# Antibody Fv design against a DUF3168 domain-containing protein

The target is a DUF3168 domain-containing protein from Lactobacillaceae, possibly a single domain of it. The binding site spans two helices and the neighbouring loops and strand, mixing leucines and aromatic rings with glutamines and arginines.

Target sequence: MPDQELFDRLYQLAQQLGYRVYDHLPMESEPVDYPFVVISDVTLVPATYKDSLGGHFTIDLHVWASGDNRYLVAQIINGLSRLGRGLFLTPHFRFQGRPGANQQQILVDQSVPDTVLMHGVLTLTYDLC

Starting Fv: VH: QVQLKESGPGLVAPSQSLSITCTVSGLSSDLPLDNWVRQPPGKGLEWLGMITHSGSPPYNSTLKSRLSISKDNSKSQIFLKMNSLQTIDDARYYCVRMENDYWGFAYWGQGTLVTVSA VL: QAVVTQESALTTSPGETVTLTCRSSTGAVTDFNFPNWVQEKPDHLFTGLIGATDDRMPGVPARFSGSLIGDKAALTITGAQTEDEAIYFCALQLDDQWVFGGGTKLTVL

The two are predicted to dock like this:
């Protein structure tokens, strides 16, 4: 399955680059050390009339940091964006990163009472070769 | 400018432990990844391990049973401990700062020479 | 057990363009090995040049450039200078480790 292989390899690479990575958002009751990265979603975007490659895959990387630490989250997103560039090989598939299609945003999260968290989202885009 | 300086024992007896301290000064990114690298006399470079944000440092697989890397952010210090030294561990030991922006071994200390002999 | 292989020595002249290469025993080198280039000058003076394939580090002269050529990483010095005489190491991220090559001694005559 190309989406599973893409996920597995990106998860492994993010860990190898030194980030604390989870495949799920830690439970509220779990002690966690900030910052950390969550990689959990792979989406196939179907081909459009103007898309000559027959569609592409996107994956969201979520960056969480404590406090009002927007600059820290931006730095992590910048570092992780390198994973969206170049030819990306998995056991059975080849993906070509599309860095021009990457998207990023940083949001303030106050869903935990009396706590301010910074939440960055980096969306990476790949074509299946 | 980031500067790194290693301080180590110089001479270590066989089977003893090595402890090296790297002191970091100057401005850099908020997310540096600090590494230990060694160069045996007349040979190339060997990566030993890295401080990560995950809390479990990755180590060179052939050496990991003997290595411990840690840090003290309050003193801007990074530590290398290596147990059970042998003459094969003769080398100049470097601390090296990798910057998140370009995933590069940007800033190197001068290195500290370690010799294993009686 | 991954091995990173570089030319042992190269000779060039001032003003010439020279390319150093970096090969992995595990397969083709890609951007996801995050190829690095590091310069060693006497006495044990190490300076980072290139990270992540082609990112020139701060203060590095523009004559140094990184790339992928075929299945190898490459460092190109465009218009070599006498001060570029040094040993050049590459490093690749392989199997949860950083692996350095044996180094290329560049002579500029």
């Amino acid at each position: 399955m190309p989406d599973q292989e893409l996920f597995d390899r990106l998860y492994q690479l993010a860990q190898q680059l030194g980030y604390r990575v989870y495949d799920h958002l830690p439970m509220e009751s779990e002690p966690v050390d900030y910052p950390f990265v969550v990689i959990s979603d792979v989406t196939l975007v179907p081909a459009t009339y103007k898309d000559s490659l027959g569609g592409h895959f996107t994956i969201d990387l979520h960056v969480w940091a404590s406090g009002d630490n927007r600059y820290l989250v931006a730095q992590i997103i910048n570092g992780l964006s390198r994973l969206g560039r170049g030819l990306f090989l998995t056991p059975h598939f080849r993906f070509q990163g599309r860095p021009g299609a990457n998207q990023q945003q940083i949001l303030v999260d106050q869903s935990v009472p009396d706590t301010v968290l910074m939440h960055g989202v980096l969306t990476l885009t790949y074509d299946l070769c | 400018q980031v500067q790194l300086k290693e301080s180590g024992p110089g001479l270590v007896a066989p089977s003893q432990s090595l402890s090296i301290t790297c002191t970091v000064s100057g401005l850099s990114s908020d997310l540096p990844l600090d590494n230990w690298v060694r160069q045996p006399p007349g040979k190339g470079l060997e990566w030993l391990g890295m401080i990560t944000h995950s809390g479990s440092p990755p180590y060179n697989s052939t050496l990991k049973s003997r290595l411990s890397i840690s840090k003290d952010n309050s003193k801007s210090q990074i530590f290398l401990k290596m147990n059970s030294l042998q003459t094969i561990d003769d080398a100049r030991y470097y601390c090296v700062r990798m910057e998140n922006d370009y995933w590069g071994f940007a800033y190197w200390g001068q290195g500290t020479l370690v010799t294993v002999s009686a | 057990q991954a091995v990173v292989t570089q030319e042992s020595a190269l000779t060039t002249s001032p003003g010439e363009t020279v390319t150093l290469t970096c090969r992995s025993s595990t397969g083709a080198v890609t951007d996801f090995n995050f190829p690095n280039w590091v310069q060693e000058k006497p006495d044990h003076l190490f300076t980072g040049l290139i990270g992540a394939t082609d990112d020139r580090m701060p203060g590095v002269p523009a004559r140094f450039s990184g790339s992928l050529i075929g299945d190898k990483a490459a460092l190109t010095i465009t218009g070599a200078q006498t001060e570029d005489e040094a040993i050049y190491f590459c490093a690749l991220q392989l199997d949860d480790q950083w692996v350095f090559g044996g180094g290329t001694k560049l002579t500029v005559l």

H: and L: mark the binder's heavy and light chains, each numbered sequentially; residues without a prefix belong to the target. All structures and binding effects here come from computation rather than measurement. Each round mutates the running best and is compared with it.

Round 1. H:Asn100Leu replaces a CDR-H3 residue that hydrogen-bonds to Tyr19 and the Gln75 backbone. The variant ranks worse and is dropped. Leucine rests against Gln75 but cannot form either bond, which probably explains the loss.

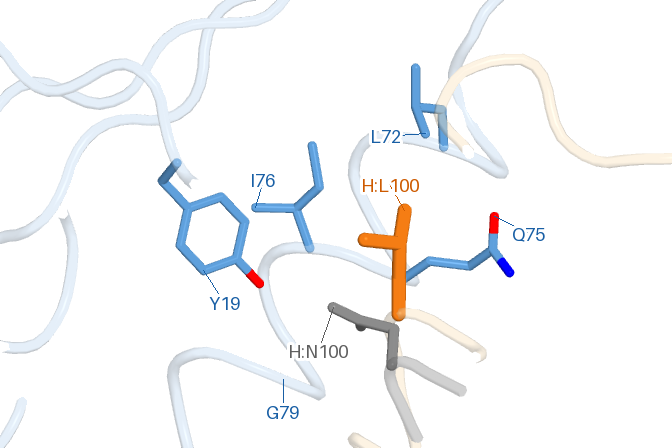
H:Asn100Leu near Tyr19 and Gln75, with the old side chain gray, the new one orange and target residues blue. These views use one predicted model apiece and draw its polar contacts as dashes; the description keeps to bonds found in a majority of the models.

Round 2. H:Asp101Thr, L:Phe34Glu, L:Gln93Lys and L:Asp96Tyr are combined. H:Asp101 makes a backbone hydrogen bond to Arg82, and L:Phe34 sits against Leu17, Arg82 and Leu83. In CDR-L3, L:Gln93 grazes Gln16 and L:Asp96 leans on it. Predicted affinity decreases sharply, and the set is discarded. No reliable binding mode emerges. Placing glutamate among leucines may be costly, but no mutation can be singled out.

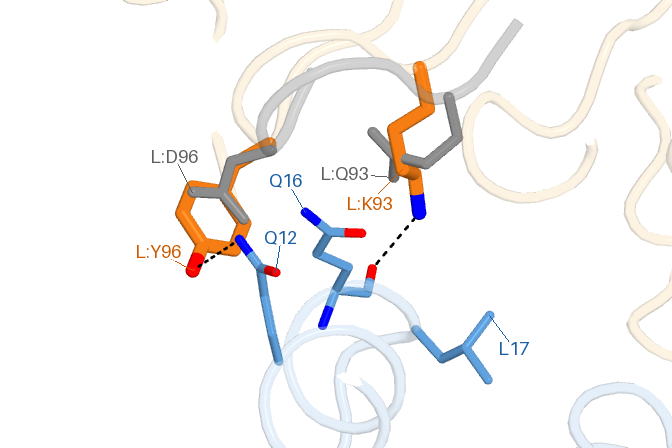
L:Asp96Tyr and L:Gln93Lys with Gln12, Gln16 and Leu17.

Round 3. The mutations are H:Met50Gln, H:His53Ile, H:Asn100Ala and L:Phe34Tyr. In CDR-H2, H:Met50 brushes Gln16 and Leu17, while H:His53 makes backbone hydrogen bonds with Gly18 and Arg20. The other two hold the contacts described above. The combination is predicted to be very harmful and is rejected. Its placement is too uncertain to read contacts from, though losing the asparagine plausibly contributes.

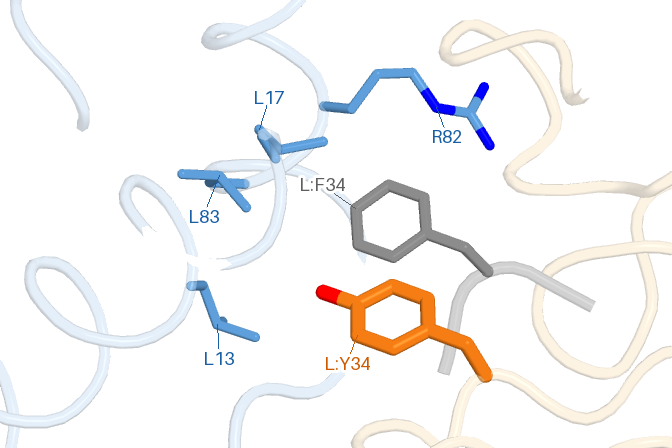
L:Phe34Tyr with Leu13, Leu17, Arg82 and Leu83.

Round 4. L:Phe32Gln alters a CDR-L1 ring that touches Leu13, Leu83 and the stretch from Arg85 to Phe88. The mutation is expected to enhance affinity and joins the running best. Glutamine keeps only the Leu13 and Phe88 contacts, so contacts alone do not explain the gain. A flexible, polar side chain may suit the edge of this strand better.

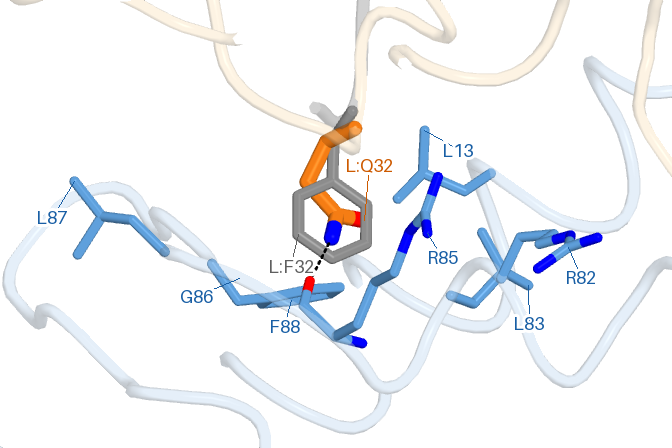
L:Phe32Gln with Leu13, Leu83 and Arg85 through Phe88.

Round 5. H:His53Trp enlarges a residue that now lies against Tyr19 and makes a backbone hydrogen bond to Arg20. It is predicted to be harmless but no improvement, so histidine stays. Tryptophan keeps both contacts, and the L:Asp95 backbone gains a bond to Gln16. The larger ring appears to add little.

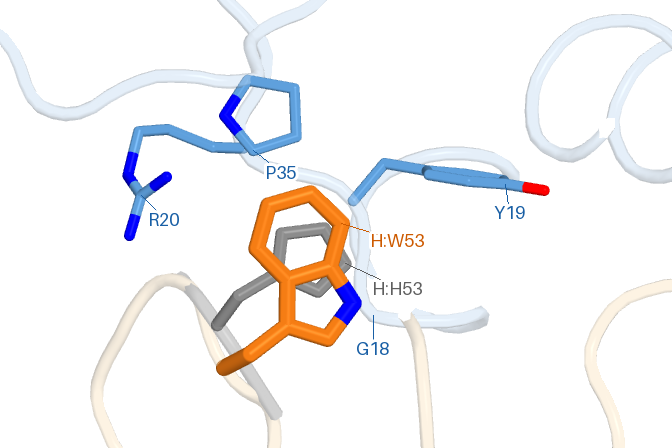
H:His53Trp with Gly18, Tyr19, Arg20 and Pro35.

Round 6. L:Asp55Glu lengthens a CDR-L2 residue that forms a salt bridge with Arg82. Predicted affinity increases, and the mutation is carried forward. Glutamate keeps the bridge and also packs against the arginine, while H:Asn100 gains contact with Leu72. The extra methylene probably lets the same charge fit its partner more snugly.

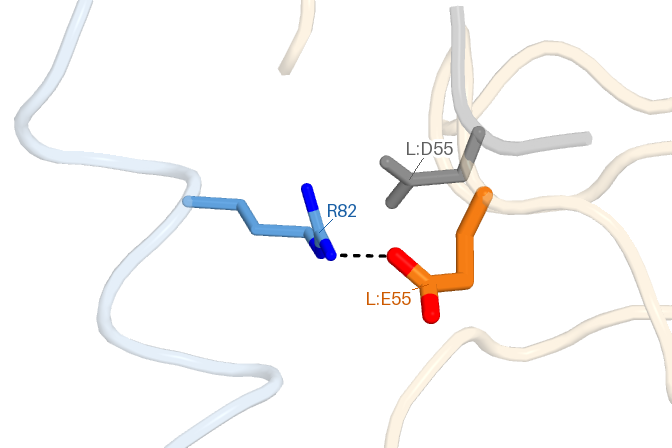
L:Asp55Glu beside Arg82.

Round 7. H:Asn100Lys, H:Asp101Thr, H:Trp103Val and L:Gln93Asn come together. H:Asn100 bonds to Tyr19 and touches Leu72, Gln75 and Ile76, and H:Asp101 rests on Gln75. H:Trp103 covers Leu17, Tyr19, Gly79 and Leu80 and bonds to Tyr19, while L:Gln93 bonds to the Gln16 backbone. This variant ranks worse and is set aside. Lysine and threonine find no stable partner, valine reaches only Leu17, and the new asparagine just skims Gln16. CDR-H2 also loses its backbone bonds to Gly18. The combined loss of hydrogen bonds may outweigh a new contact between L:Thr30 and Leu87.

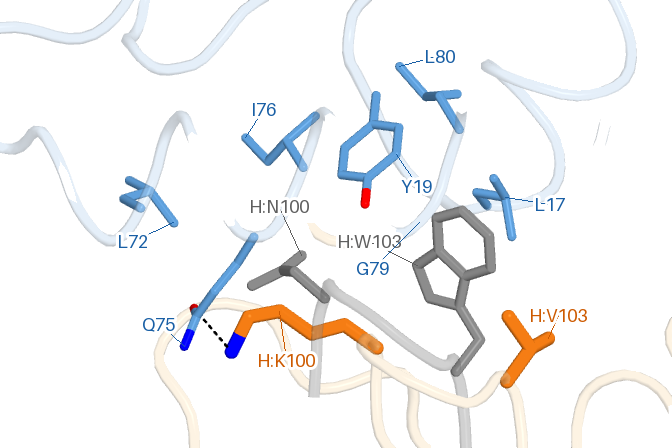
H:Asn100Lys and H:Trp103Val with Leu17, Tyr19, Gln75, Ile76 and Leu80.

Round 8. H:His53Tyr and H:Ser54Thr accompany H:Asn100Gln and H:Trp103Tyr. The first two residues bond backbone to backbone with Gly18, and the histidine also meets Tyr19, Arg20 and Pro35. The latter two both bond to Tyr19. The set is predicted to destabilize the complex and is not kept. H:Tyr53 bonds to the Arg20 and Pro35 backbones, and H:Thr54 touches Arg20. H:Gln100 bonds to Tyr19 and the Leu17 backbone, and H:Tyr103 to the Gln16 backbone. These gains apparently fail to offset the lost Gly18 bonds, reduced helix packing and loss of a bond between L:Gln32 and the Leu89 backbone.

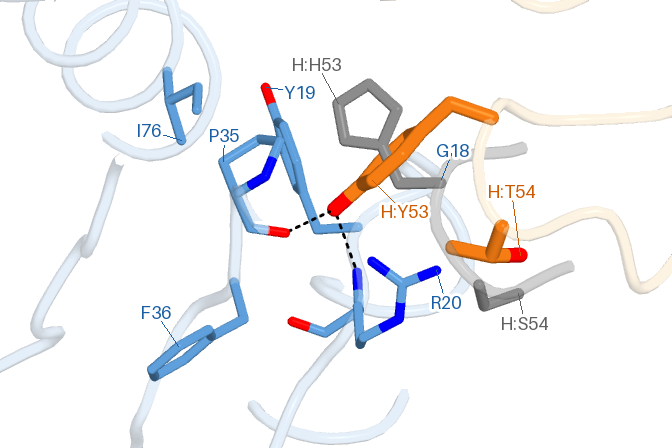
H:His53Tyr and H:Ser54Thr with Gly18, Tyr19, Arg20 and Pro35.

Round 9. L:Gln97Glu adds a charge at a CDR-L3 position with no lasting target contact. Predicted affinity is essentially unchanged, and glutamine remains. Glutamate finds no partner either, which likely accounts for the neutral result.

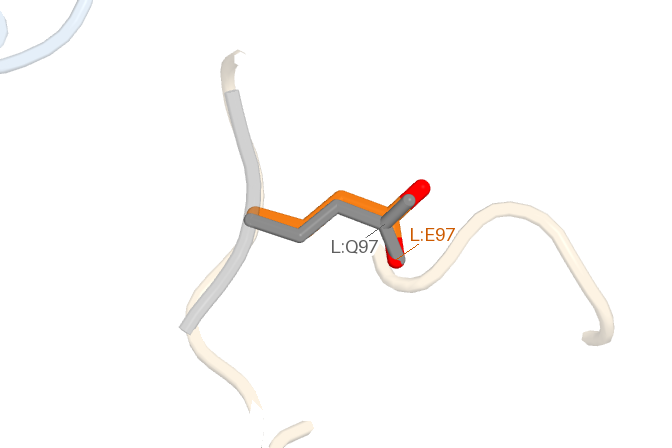
L:Gln97Glu, with no target residue close enough to draw.

Round 10. L:Phe34Gln removes the ring lying against Leu17 and Leu83. The variant ranks about level with the running best, which stands. Glutamine retains Leu17 and L:Gln93 gains packing on Gln16, while H:Ser54 loses its Gly18 bond. An aromatic side chain seems dispensable here.

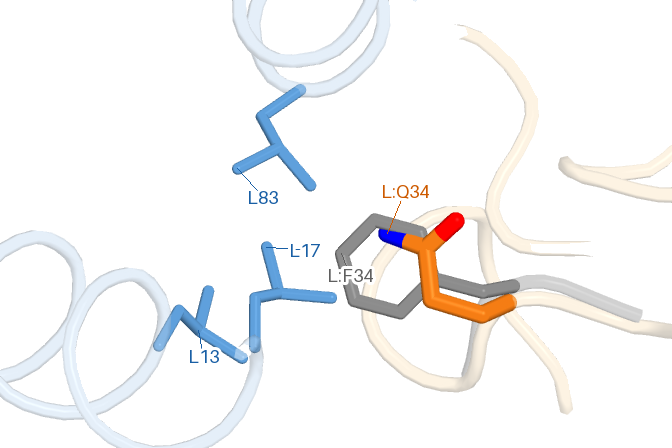
L:Phe34Gln with Leu13, Leu17 and Leu83.

Round 11. This round applies H:Asp101Gln, H:Trp103Asp, L:Gln32Gly and L:Ala52Glu. H:Asp101 touches Gln75, and H:Trp103 covers the patch around Leu17. L:Gln32 meets Leu13 and Phe88 and bonds to the Leu89 backbone, while L:Ala52 makes a backbone bond to Arg85. Together the mutations are expected to reduce affinity greatly, and none is retained. The model cannot place the Fv dependably. Aspartate on a hydrophobic patch and the missing glutamine side chain are both plausible causes.

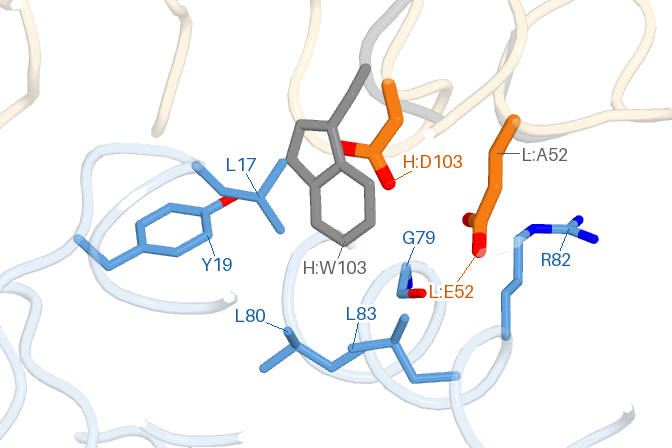
H:Trp103Asp and L:Ala52Glu laid onto the earlier design's pose, with Leu17, Tyr19, Leu80, Arg82 and Leu83.

Round 12. H:Asn100Met replaces the amide that bonds to Tyr19 and touches Leu72, Gln75 and Ile76. It is predicted to be harmful, so asparagine stays. Methionine contacts only Ile76. H:Trp103 trades its Tyr19 bond for one to the Gly79 backbone and leaves Leu80, and L:Glu55 loses packing on Arg82. As with leucine, a nonpolar side chain seems a poor substitute for a small hydrogen-bonding one.

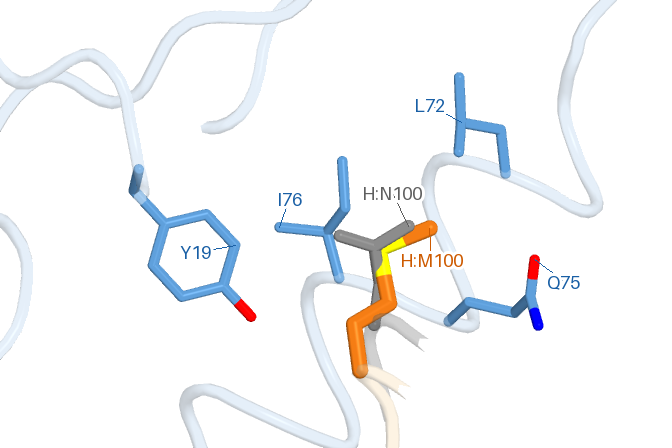
H:Asn100Met with Tyr19, Leu72, Gln75 and Ile76.

Round 13. L:Asp96Thr changes a residue resting on Gln16. Predicted affinity decreases, and the running best is unchanged. Threonine hardly reaches Gln16 and H:Asn100 loses Leu72, although L:Asp95 gains a backbone bond to Gln16. The branched, neutral side chain may fit here less well than an acid.

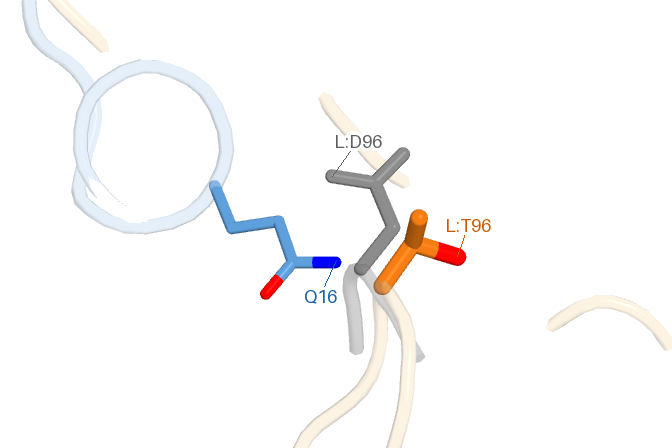
L:Asp96Thr beside Gln16.

Round 14. H:Leu33Ser, H:Thr52Arg, H:Pro57Lys and H:Trp103Phe are made together. H:Leu33 in CDR-H1 lightly touches Leu17 and Tyr19, H:Thr52 sits on Gly18, and H:Pro57 has no persistent contact. H:Trp103 spans Leu17, Tyr19, Gly79 and Leu80. The set is predicted to stabilize the complex and becomes the running best. Arginine keeps Gly18, lies along Gln16 and bonds to its backbone. Phenylalanine retains only Leu17, and serine and lysine make no steady contact. H:Leu31 gains Tyr19 and Ile76 and L:Thr30 gains Leu87, while H:His53 loses its backbone bonds and H:Asn100 leaves Leu72. The arginine's reach may help, but its effect is not isolated.

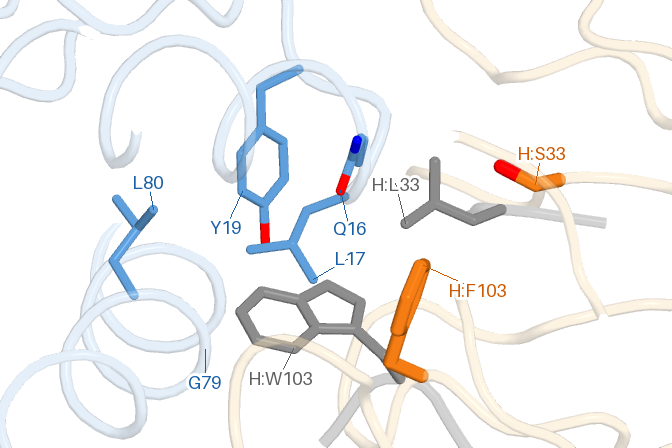
H:Trp103Phe and H:Leu33Ser with Gln16, Leu17, Tyr19, Gly79 and Leu80.

Round 15. L:Asp96Glu extends an acid that now only grazes Gln16. The ranking hardly moves, and aspartate is kept. Glutamate packs against Gln16 and L:Gln93 bonds to it, but H:Asn100 loses its Tyr19 bond. These shifts may cancel.

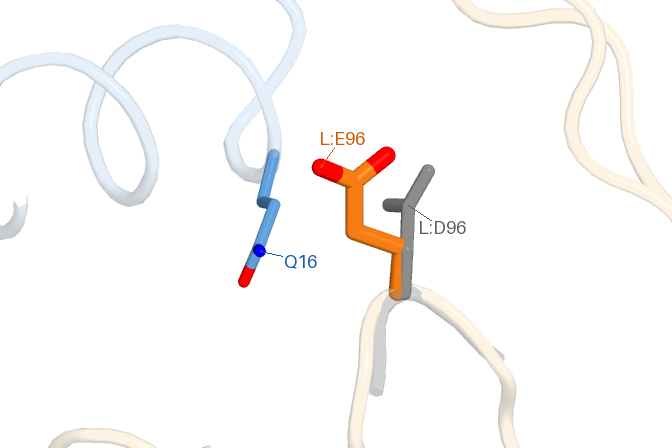
L:Asp96Glu beside Gln16.

The best design overall comes from round 14 and carries H:Leu33Ser, H:Thr52Arg, H:Pro57Lys, H:Trp103Phe, L:Phe32Gln and L:Asp55Glu. It ranks far better than the start, and its interface is predicted with confidence.

Final Fv: VH: QVQLKESGPGLVAPSQSLSITCTVSGLSSDLPSDNWVRQPPGKGLEWLGMIRHSGSKPYNSTLKSRLSISKDNSKSQIFLKMNSLQTIDDARYYCVRMENDYFGFAYWGQGTLVTVSA VL: QAVVTQESALTTSPGETVTLTCRSSTGAVTDQNFPNWVQEKPDHLFTGLIGATDERMPGVPARFSGSLIGDKAALTITGAQTEDEAIYFCALQLDDQWVFGGGTKLTVL

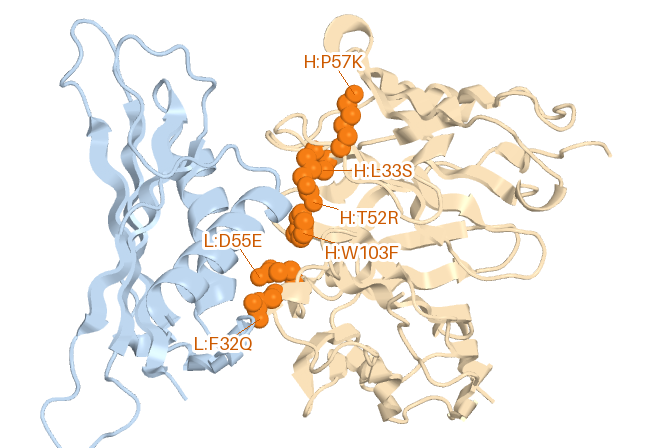
The final complex, with the target pale blue, the binder pale orange and side chains that differ from the start as orange spheres.

On the light chain, the predictions favor acids facing the target's arginines: L:Asp31 and L:Asp54 at Arg85, and glutamate over aspartate at L:55 for Arg82. They prefer glutamine to phenylalanine at L:32, where it meets Leu13, Phe88 and the Leu89 backbone. L:34 accepts either phenylalanine or glutamine against Leu17, and L:96 does better with an acid than with threonine.

On the heavy chain, they favor the small amide of H:Asn100 at Tyr19. The best model also places hydrophobic H:Leu31 among Tyr19, Pro35, Leu72 and Ile76, and pairs the H:Ser54 backbone with Gly18. It uses the long H:Arg52 at Gln16 and the H:Phe103 ring on Leu17, though these two are supported only as part of a group. The predictions argue against leucine or methionine at H:100 and, more tentatively, against acids at H:103 or L:34, which face the target's leucines.